The target is the nucleoid-associated protein YbaB from Mycobacteriaceae, a member of a family of small DNA-binding proteins; the chain shown may be one domain of it.

Target sequence: MSEVDEVLRENLSPKALGVLQTARAVQAAGAELSDAVAAVREDACSPEGDVWACADGQGFLTALMIDDAAMSRYTVEELEDVISDALVDASGRGQAAGEAVLGKLDEKIKDLDLSSLDS

The site has three parts. A strand, Thr62 to Ile66, offers a free backbone edge and greasy side chains. A loop before it carries Asp56, Gln58, Phe60 and Leu61. Beyond it lie Asp67, Asp68 and Met71, then a helix running from Val76 to Ser91, with Leu79, Glu80, Ile83, Ser84 and Leu87 facing the binder.

The binder is a 71-residue miniprotein.

Starting binder sequence: SLDIKLYGPSSKFLDIILPYIKKGQKKVNILVIQKKKYANPEYKKEIKDRLKDFFKDDDDIDIDIEYIIIN

This is the structural model for those sequences.
Amino acid sequence: MSEVDEVLRENLSPKALGVLQTARAVQAAGAELSDAVAAVREDACSPEGDVWACADGQGFLTALMIDDAAMSRYTVEELEDVISDALVDASGRGQAAGEAVLGKLDEKIKDLDLSSLDS
Amino acid sequence: SLDIKLYGPSSKFLDIILPYIKKGQKKVNILVIQKKKYANPEYKKEIKDRLKDFFKDDDDIDIDIEYIIIN
């Protein structure tokens, strides 16, 4: 509890204080959502197992590894395609997992008591 | 943080990878591996310049590029 909270508590009606507390709960839930999505890790491997990509819940790359053998196995153009396919796959899996996290937590946010905003 | 292992000799791999890189990172670690017969001394500089441009709005980012030549 901060000094700001104490000042607001002394200067607000019970209804206004309830609105502030609900807003802070929504803000905290939003931060938890963002953290949970960023903590998602989904990976994909190329068919030969020589390219591995990992992405977060927004589909952004967190790791990309290319085995040394890939450098002799593929032409440059083939390796570009193999990398791109692994990135698309990992990113898509990450985004799907992130959407699932958001869906679950969105339902919990709707259950927050918003009556203090209406009363 | 982001950890990337790039295959040389072309910076075209960055064209494929950059759309998947999140802005606002604090640390980016890149390991570039090239075979000796394809080694290009300008490749490290090109990668560094492109990443500096991509992250130009990020004040506190630490970009570490390690360059390894193998046989």

Its first strand (Leu2 to Tyr7) lies along the target's strand, pairing through the backbones of Asp3 and Lys5. Its first helix sets Phe13, Ile16, Ile17 and Tyr20 against the target, and Lys22 reaches the Gln58 loop. Structures and outcomes alike are computed: they are a model's reasonable estimates, not laboratory results.

Each step changes the best design so far, the incumbent.

## Step 1: I16L

Q: Binder Ile16, on the first helix, packs on target Glu80 and Ser84. What happens if leucine replaces it?

A: The mutation is predicted to be tolerated, with no real gain, so the incumbent stays. Leu16 still packs on Glu80 but loses Ser84. The two side chains are equally greasy and similar in size, which probably explains the small effect.

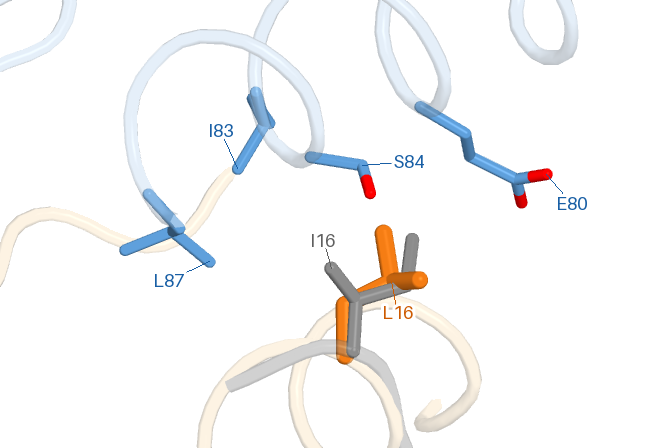
In this close-up of I16L, the old side chain is gray, the new one orange, and target residues Glu80, Ile83, Ser84 and Leu87 are blue. These views use one predicted model apiece and draw its polar contacts as dashes; a bond that most other predictions lack is treated as absent in the text.

## Step 2: K35R and I70V

Q: Binder Lys35 and Ile70, on neighboring parts of its sheet, both pack on target Met71. Can arginine and valine stand in for them?

A: By the model, this pair is about as likely to bind as before, and the incumbent stays. Arg35 makes only slight contact with Asp68, and Val70 touches nothing steadily. Elsewhere, binder Lys12 gains a salt bridge with Glu80, which may offset the lost packing.

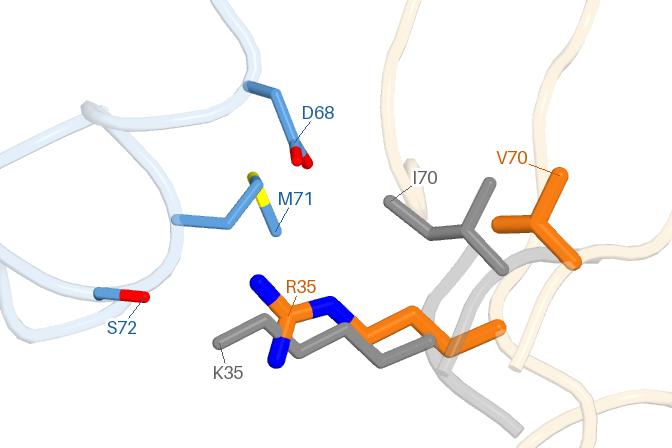
The mutations K35R and I70V are shown near target Asp68, Met71 and Ser72.

## Step 3: Y7F

Q: Binder Tyr7 ends the first strand, packed on target Ile66 and Met71. Does it need its hydroxyl?

A: Apparently not: Y7F is predicted to be neutral, and the incumbent stays. Phe7 packs on Asp67 and Asp68 instead. The aromatic ring remains, which is probably what keeps the change mild.

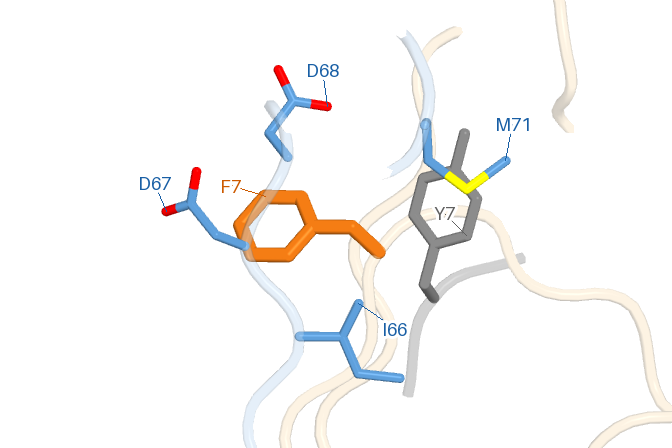
The mutation Y7F is shown beside target Ile66, Asp67, Asp68 and Met71, with the old binder laid onto the new pose.

## Step 4: K5E, I16S, Y20I and K35L

Q: Four binder residues change together. Lys5 pairs with target Leu64 and packs on Met65; Ile16 packs on Glu80 and Ser84; Tyr20 packs on Leu87 and Ser91 while its backbone bonds to Leu61; Lys35 packs on Met71. Does the interface survive?

A: The combination is predicted to be severely damaging, and the incumbent stays. The model gives no dependable pose, so the new contacts can't be read. The step alone can't say which mutation is to blame.

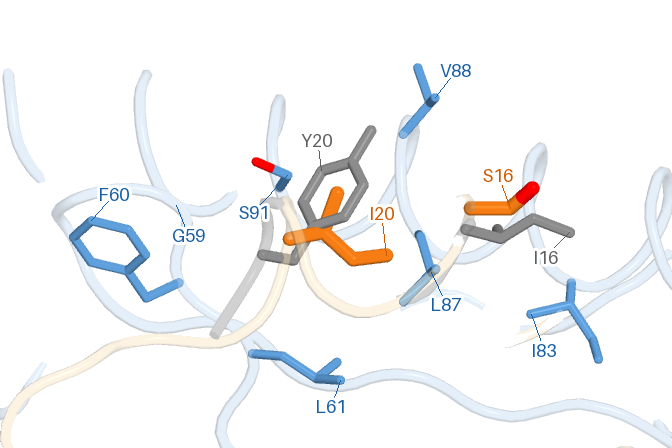
The mutations Y20I and I16S, laid onto the earlier design's pose, are shown near target Gly59, Phe60, Leu61, Ile83, Leu87, Val88 and Ser91.

## Step 5: Y20I

Q: One of those four now stands alone. Is Tyr20 replaceable by isoleucine?

A: No, by the model: binding becomes far less likely, and the incumbent stays. Again the pose is too uncertain to compare contacts. Since nothing else changes, the loss belongs to this position. Isoleucine is greasy but smaller and has no aromatic ring, so it probably can't replace tyrosine against Leu87 and Ser91.

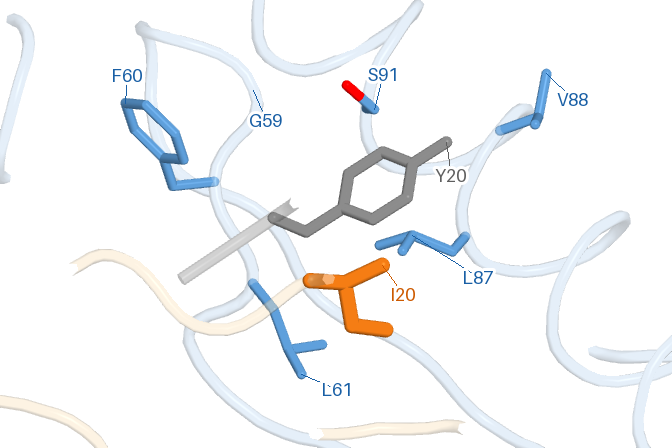
The mutation Y20I is shown near target Gly59, Phe60, Leu61, Leu87, Val88 and Ser91.

## Step 6: L2I, D3K, Y20K and Q25I

Q: Binder Leu2 packs on target Leu61 and Thr62, Asp3 pairs with Thr62 and Leu64, Tyr20 holds its usual place, and loop residue Gln25 touches nothing steadily. What if all four change?

A: The modelled interface deteriorates plainly, and the incumbent stays. Ile2 keeps Leu2's packing, and Lys3 keeps the backbone pairing. Lys20 retains the backbone bond to Leu61 but loses the packing on Leu87 and Ser91. Binder Tyr7 even gains a side-chain hydrogen bond to the backbone of Asp68. The lost packing at 20 is the likeliest cause, though the step doesn't isolate it.

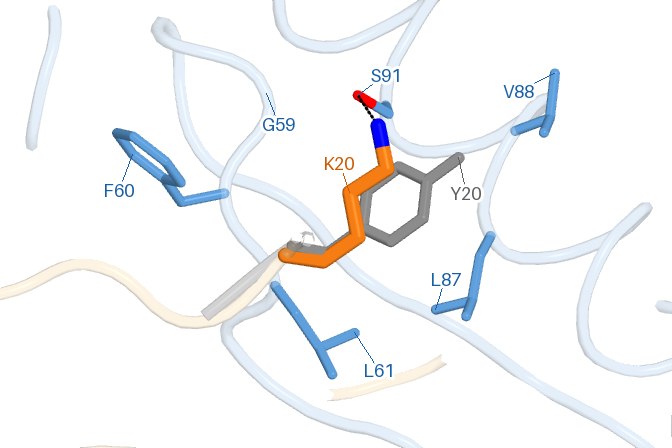
The mutation Y20K is shown near target Gly59, Phe60, Leu61, Leu87, Val88 and Ser91.

## Step 7: I4V and I70R

Q: Binder Ile4 packs on target Leu64, and Ile70 packs on Met71. What do a trimmed side chain at 4 and a positive charge at 70 do?

A: Together they are predicted to be advantageous, and the pair becomes the incumbent. Val4 still packs on Leu64. Arg70 gives up Met71 for a salt bridge with Asp68, and Lys12 now packs on Glu80, while Ile17 leaves Leu64. Opposite charges attract, so Arg70 may well contribute, but the two mutations aren't separated.

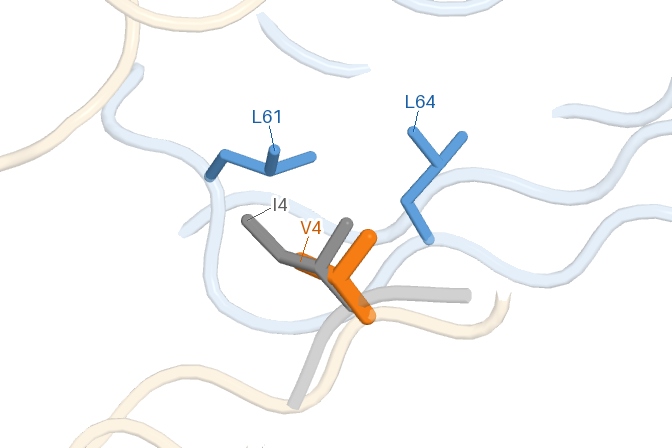
The mutation I4V is shown near target Leu61 and Leu64.

## Step 8: D3W, Y7H, F13M and Y20M

Q: In the new incumbent, Tyr7 packs on target Ile66, Asp67, Asp68 and Met71, and Phe13 sits by Leu79, Glu80 and Ile83. Can both change, along with Asp3 and Tyr20?

A: The model ranks this far below the incumbent, which stays. No trustworthy pose emerges, so the contacts explain nothing directly. Three aromatic side chains disappear at once, and the step can't divide the blame.

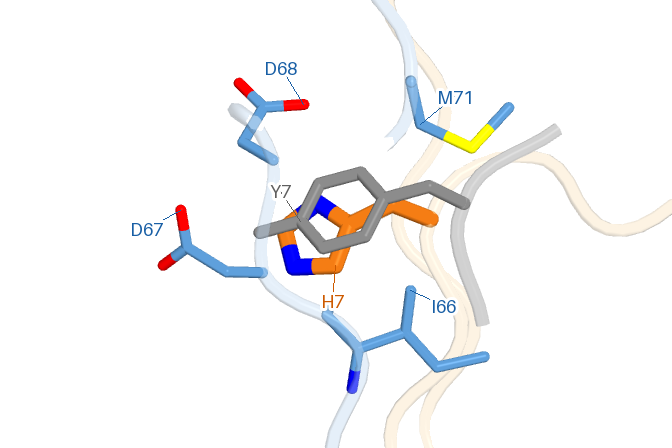
The mutation Y7H is shown near target Ile66, Asp67, Asp68 and Met71.

## Step 9: Y7L and I17F

Q: Leucine replaces Tyr7, and phenylalanine replaces Ile17, a helix residue packed on target Leu87. Is greasy for greasy a fair trade?

A: This version is less likely to bind, by the model, and the incumbent stays. Leu7 touches the same four target residues as Tyr7 did. Phe17 moves from Leu87 to Leu61 and Leu64. The contact list doesn't show why the result is worse.

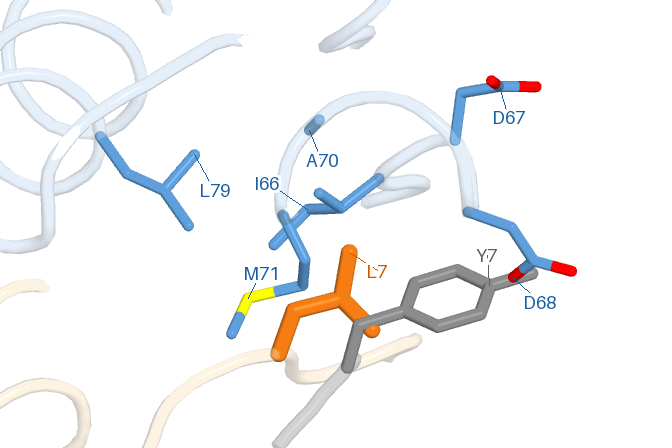
The mutation Y7L is shown near target Ile66, Asp67, Asp68, Ala70, Met71 and Leu79.

## Step 10: L2G

Q: Leu2 packs on target Leu61 and Thr62. What if that side chain is simply removed?

A: The single mutation is predicted to be highly damaging, and the incumbent stays. The model finds no reliable pose. Glycine has no side chain to pack with, which probably matters here.

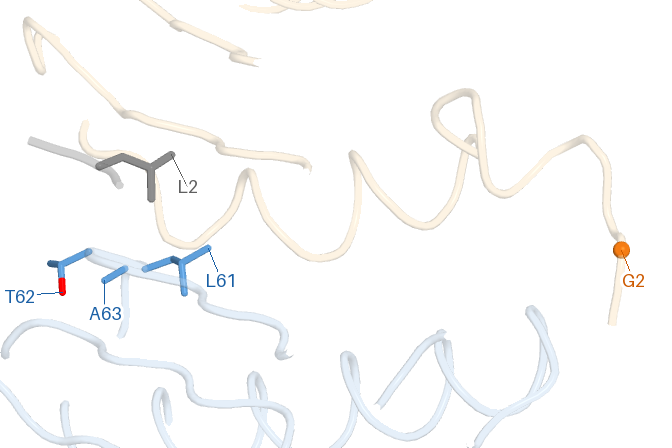
The mutation L2G, laid onto the earlier design's pose, is shown near target Leu61, Thr62 and Ala63.

## Step 11: L2N and K35E

Q: Now Leu2 becomes polar, and Lys35, which has no steady contact in this incumbent, becomes negative. Does the binder hold its place?

A: It doesn't: the prediction falls sharply, the binder shifts, and the incumbent stays. Asn2 has no steady contact, and the first strand loses its pairing with Leu64. Binder Asn29 and Leu31 pair with Leu64 instead. Glu35 forms a backbone hydrogen bond to Asp68 but also brings a like charge close to it. Either mutation could be responsible.

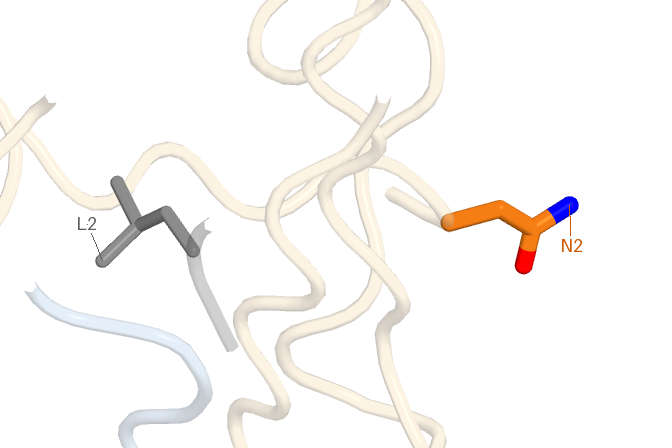
The mutation L2N is shown with the old binder laid onto the new pose, and no target residue lies close enough to be drawn.

## Step 12: L6A

Q: Binder Leu6, in the first strand, makes only slight contact with target Ile66. Is a smaller side chain any better?

A: Yes, L6A is predicted to be advantageous by itself, and it becomes part of the incumbent. Ala6 packs on Ile66, and Tyr7 gains backbone pairing with Ile66 while giving up its packing there. Alanine's smaller size may let the strands sit closer.

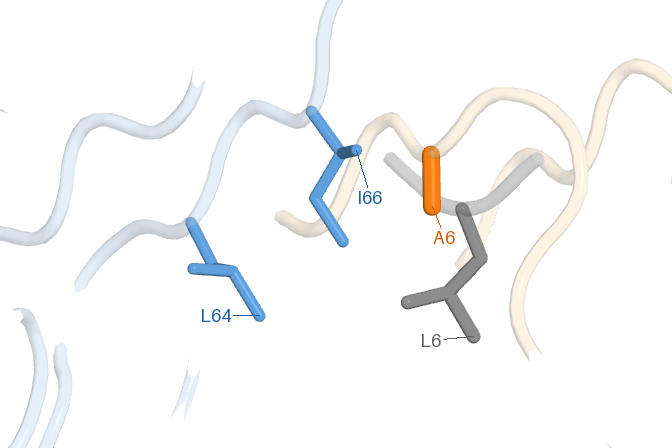
The mutation L6A is shown near target Leu64 and Ile66.

## Step 13: V4E, G8F, F13Y and P19V

Q: Val4 and Phe13 both pack on target Leu64, while Gly8 and Pro19 make only slight contacts. What follows from changing all four?

A: The modelled interface collapses, and the incumbent stays. With no dependable pose, no single cause can be named. Glutamate's charge is a poor match for greasy Leu64, so V4E is one suspect among four.

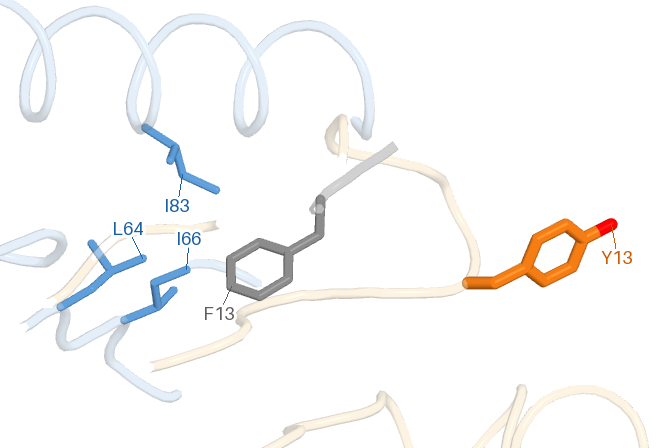
The mutation F13Y, laid onto the earlier design's pose, is shown near target Leu64, Ile66 and Ile83.

## Step 14: K22T

Q: Binder Lys22 makes a salt bridge with target Asp56, a hydrogen bond to Gln58 and packing on Phe60. How much of that can threonine supply?

A: Too little: the mutation is predicted to be damaging, and the incumbent stays. Thr22 keeps only the packing on Phe60. Threonine is short and uncharged, so losing the salt bridge probably costs binding.

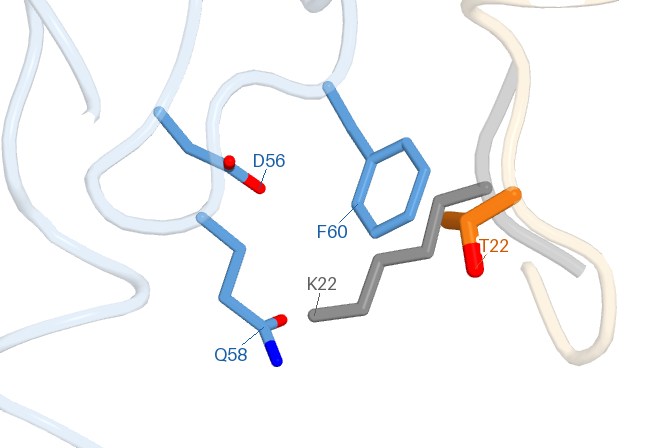
The mutation K22T is shown near target Asp56, Gln58 and Phe60.

## Step 15: D3T, L14I, K35D and Y38N

Q: Asp3 pairs through its backbone, Leu14 has no steady contact, and Lys35 and Tyr38 pack on target Met71. Can all four change together?

A: They can, and the modelled interface improves; the set joins the incumbent. Thr3 keeps the pairing with Thr62 and Leu64, and Asp35 still packs on Met71. Ile14 touches nothing steadily, and Asn38 loses its contact. These contacts don't explain the gain, and no single mutation can claim it.

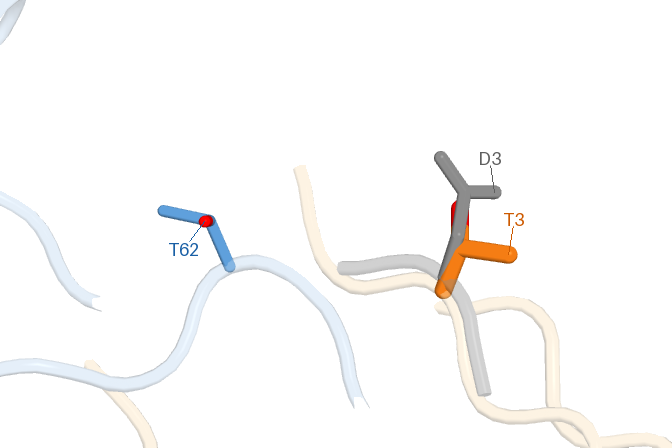
The mutation D3T is shown near target Thr62.

## Step 16: G8F, I16V, Y20V and K22S

Q: Tyr20 and Lys22 are tested again, now alongside Gly8 and Ile16. Might new packing compensate?

A: The set is far less likely to bind, by the model, and the incumbent stays. Phe8 packs on Leu79 and Ile83, and Val16 keeps its contacts and adds Ile83. But Val20 loses Ser91, Ser22 loses both polar contacts, and binder Ser10 loses its hydrogen bond to Glu80. The losses at 20 and 22 probably weigh most, though their shares are unknown.

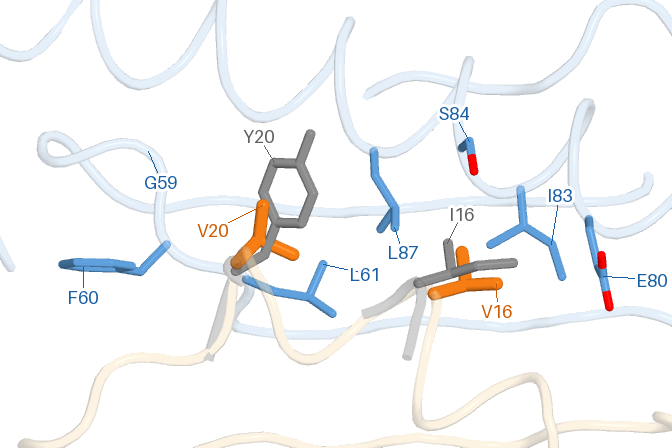
The mutations Y20V and I16V are shown near target Gly59, Phe60, Leu61, Glu80, Ile83, Ser84 and Leu87.

## Step 17: T3H and P9T

Q: Thr3 pairs through its backbone, and loop residue Pro9 only grazes target Leu79. Do their side chains matter?

A: Hardly: both are predicted to be tolerated together, and the incumbent stays. His3 keeps the pairing with Thr62 and Leu64, and Thr9 still grazes Leu79. Backbone bonds don't depend directly on the side chain, which fits.

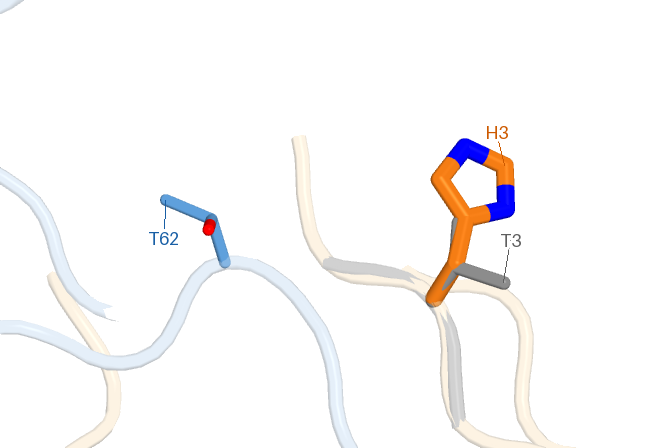
The mutation T3H is shown near target Thr62.

## Step 18: D53E

Q: Asp53 lies on the binder's second helix, with no steady target contact. Does lengthening it matter?

A: The model sees no meaningful difference, and the incumbent stays. Glu53 has no steady contact either, and the charge is unchanged.

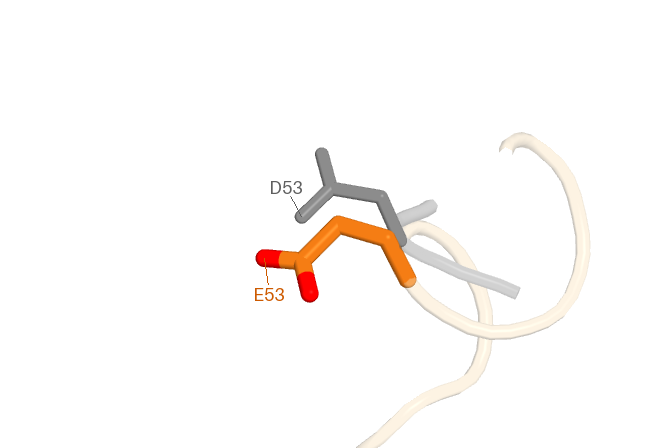
The mutation D53E is shown, with no target residue close enough to be drawn.

## What this target wants

The best design is the incumbent from step 15, carrying I4V, I70R, L6A, D3T, L14I, K35D and Y38N. It is predicted to be far more likely to bind than the start.

Final binder sequence: SLTVKAYGPSSKFIDIILPYIKKGQKKVNILVIQDKKNANPEYKKEIKDRLKDFFKDDDDIDIDIEYIIRN

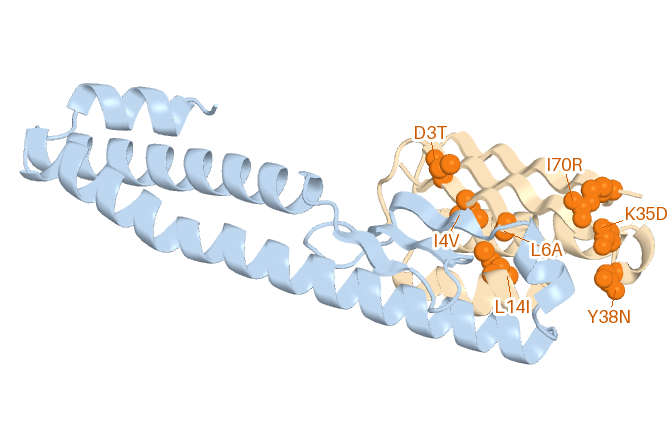
The whole final complex shows the target in pale blue and the binder in pale orange, with side chains that differ from the start as orange spheres.

The predictions favor a first strand that pairs with target Thr62 to Ile66. Position 2 wants a greasy side chain against Leu61 and Thr62; glycine fails alone. Position 3 seems tolerant, since its backbone does the work, and position 6 favors small alanine. A modest greasy residue suits position 4.

On the helix, keep Tyr20: isoleucine fails alone, and lysine, methionine and valine all appear in losing sets. Position 16 accepts leucine or isoleucine. At position 7, phenylalanine matches tyrosine, while histidine and leucine appear only in sets that lose.

Charge matters at the edges. Lys22 suits Asp56 and Gln58, and threonine there is damaging. Arg70 faces Asp68 in an improved pair. Position 35 is less clear: aspartate sits in a winning set, glutamate in a losing one. The predictions advise against trimming Leu2, replacing Tyr20, or giving up the positive charge at 22.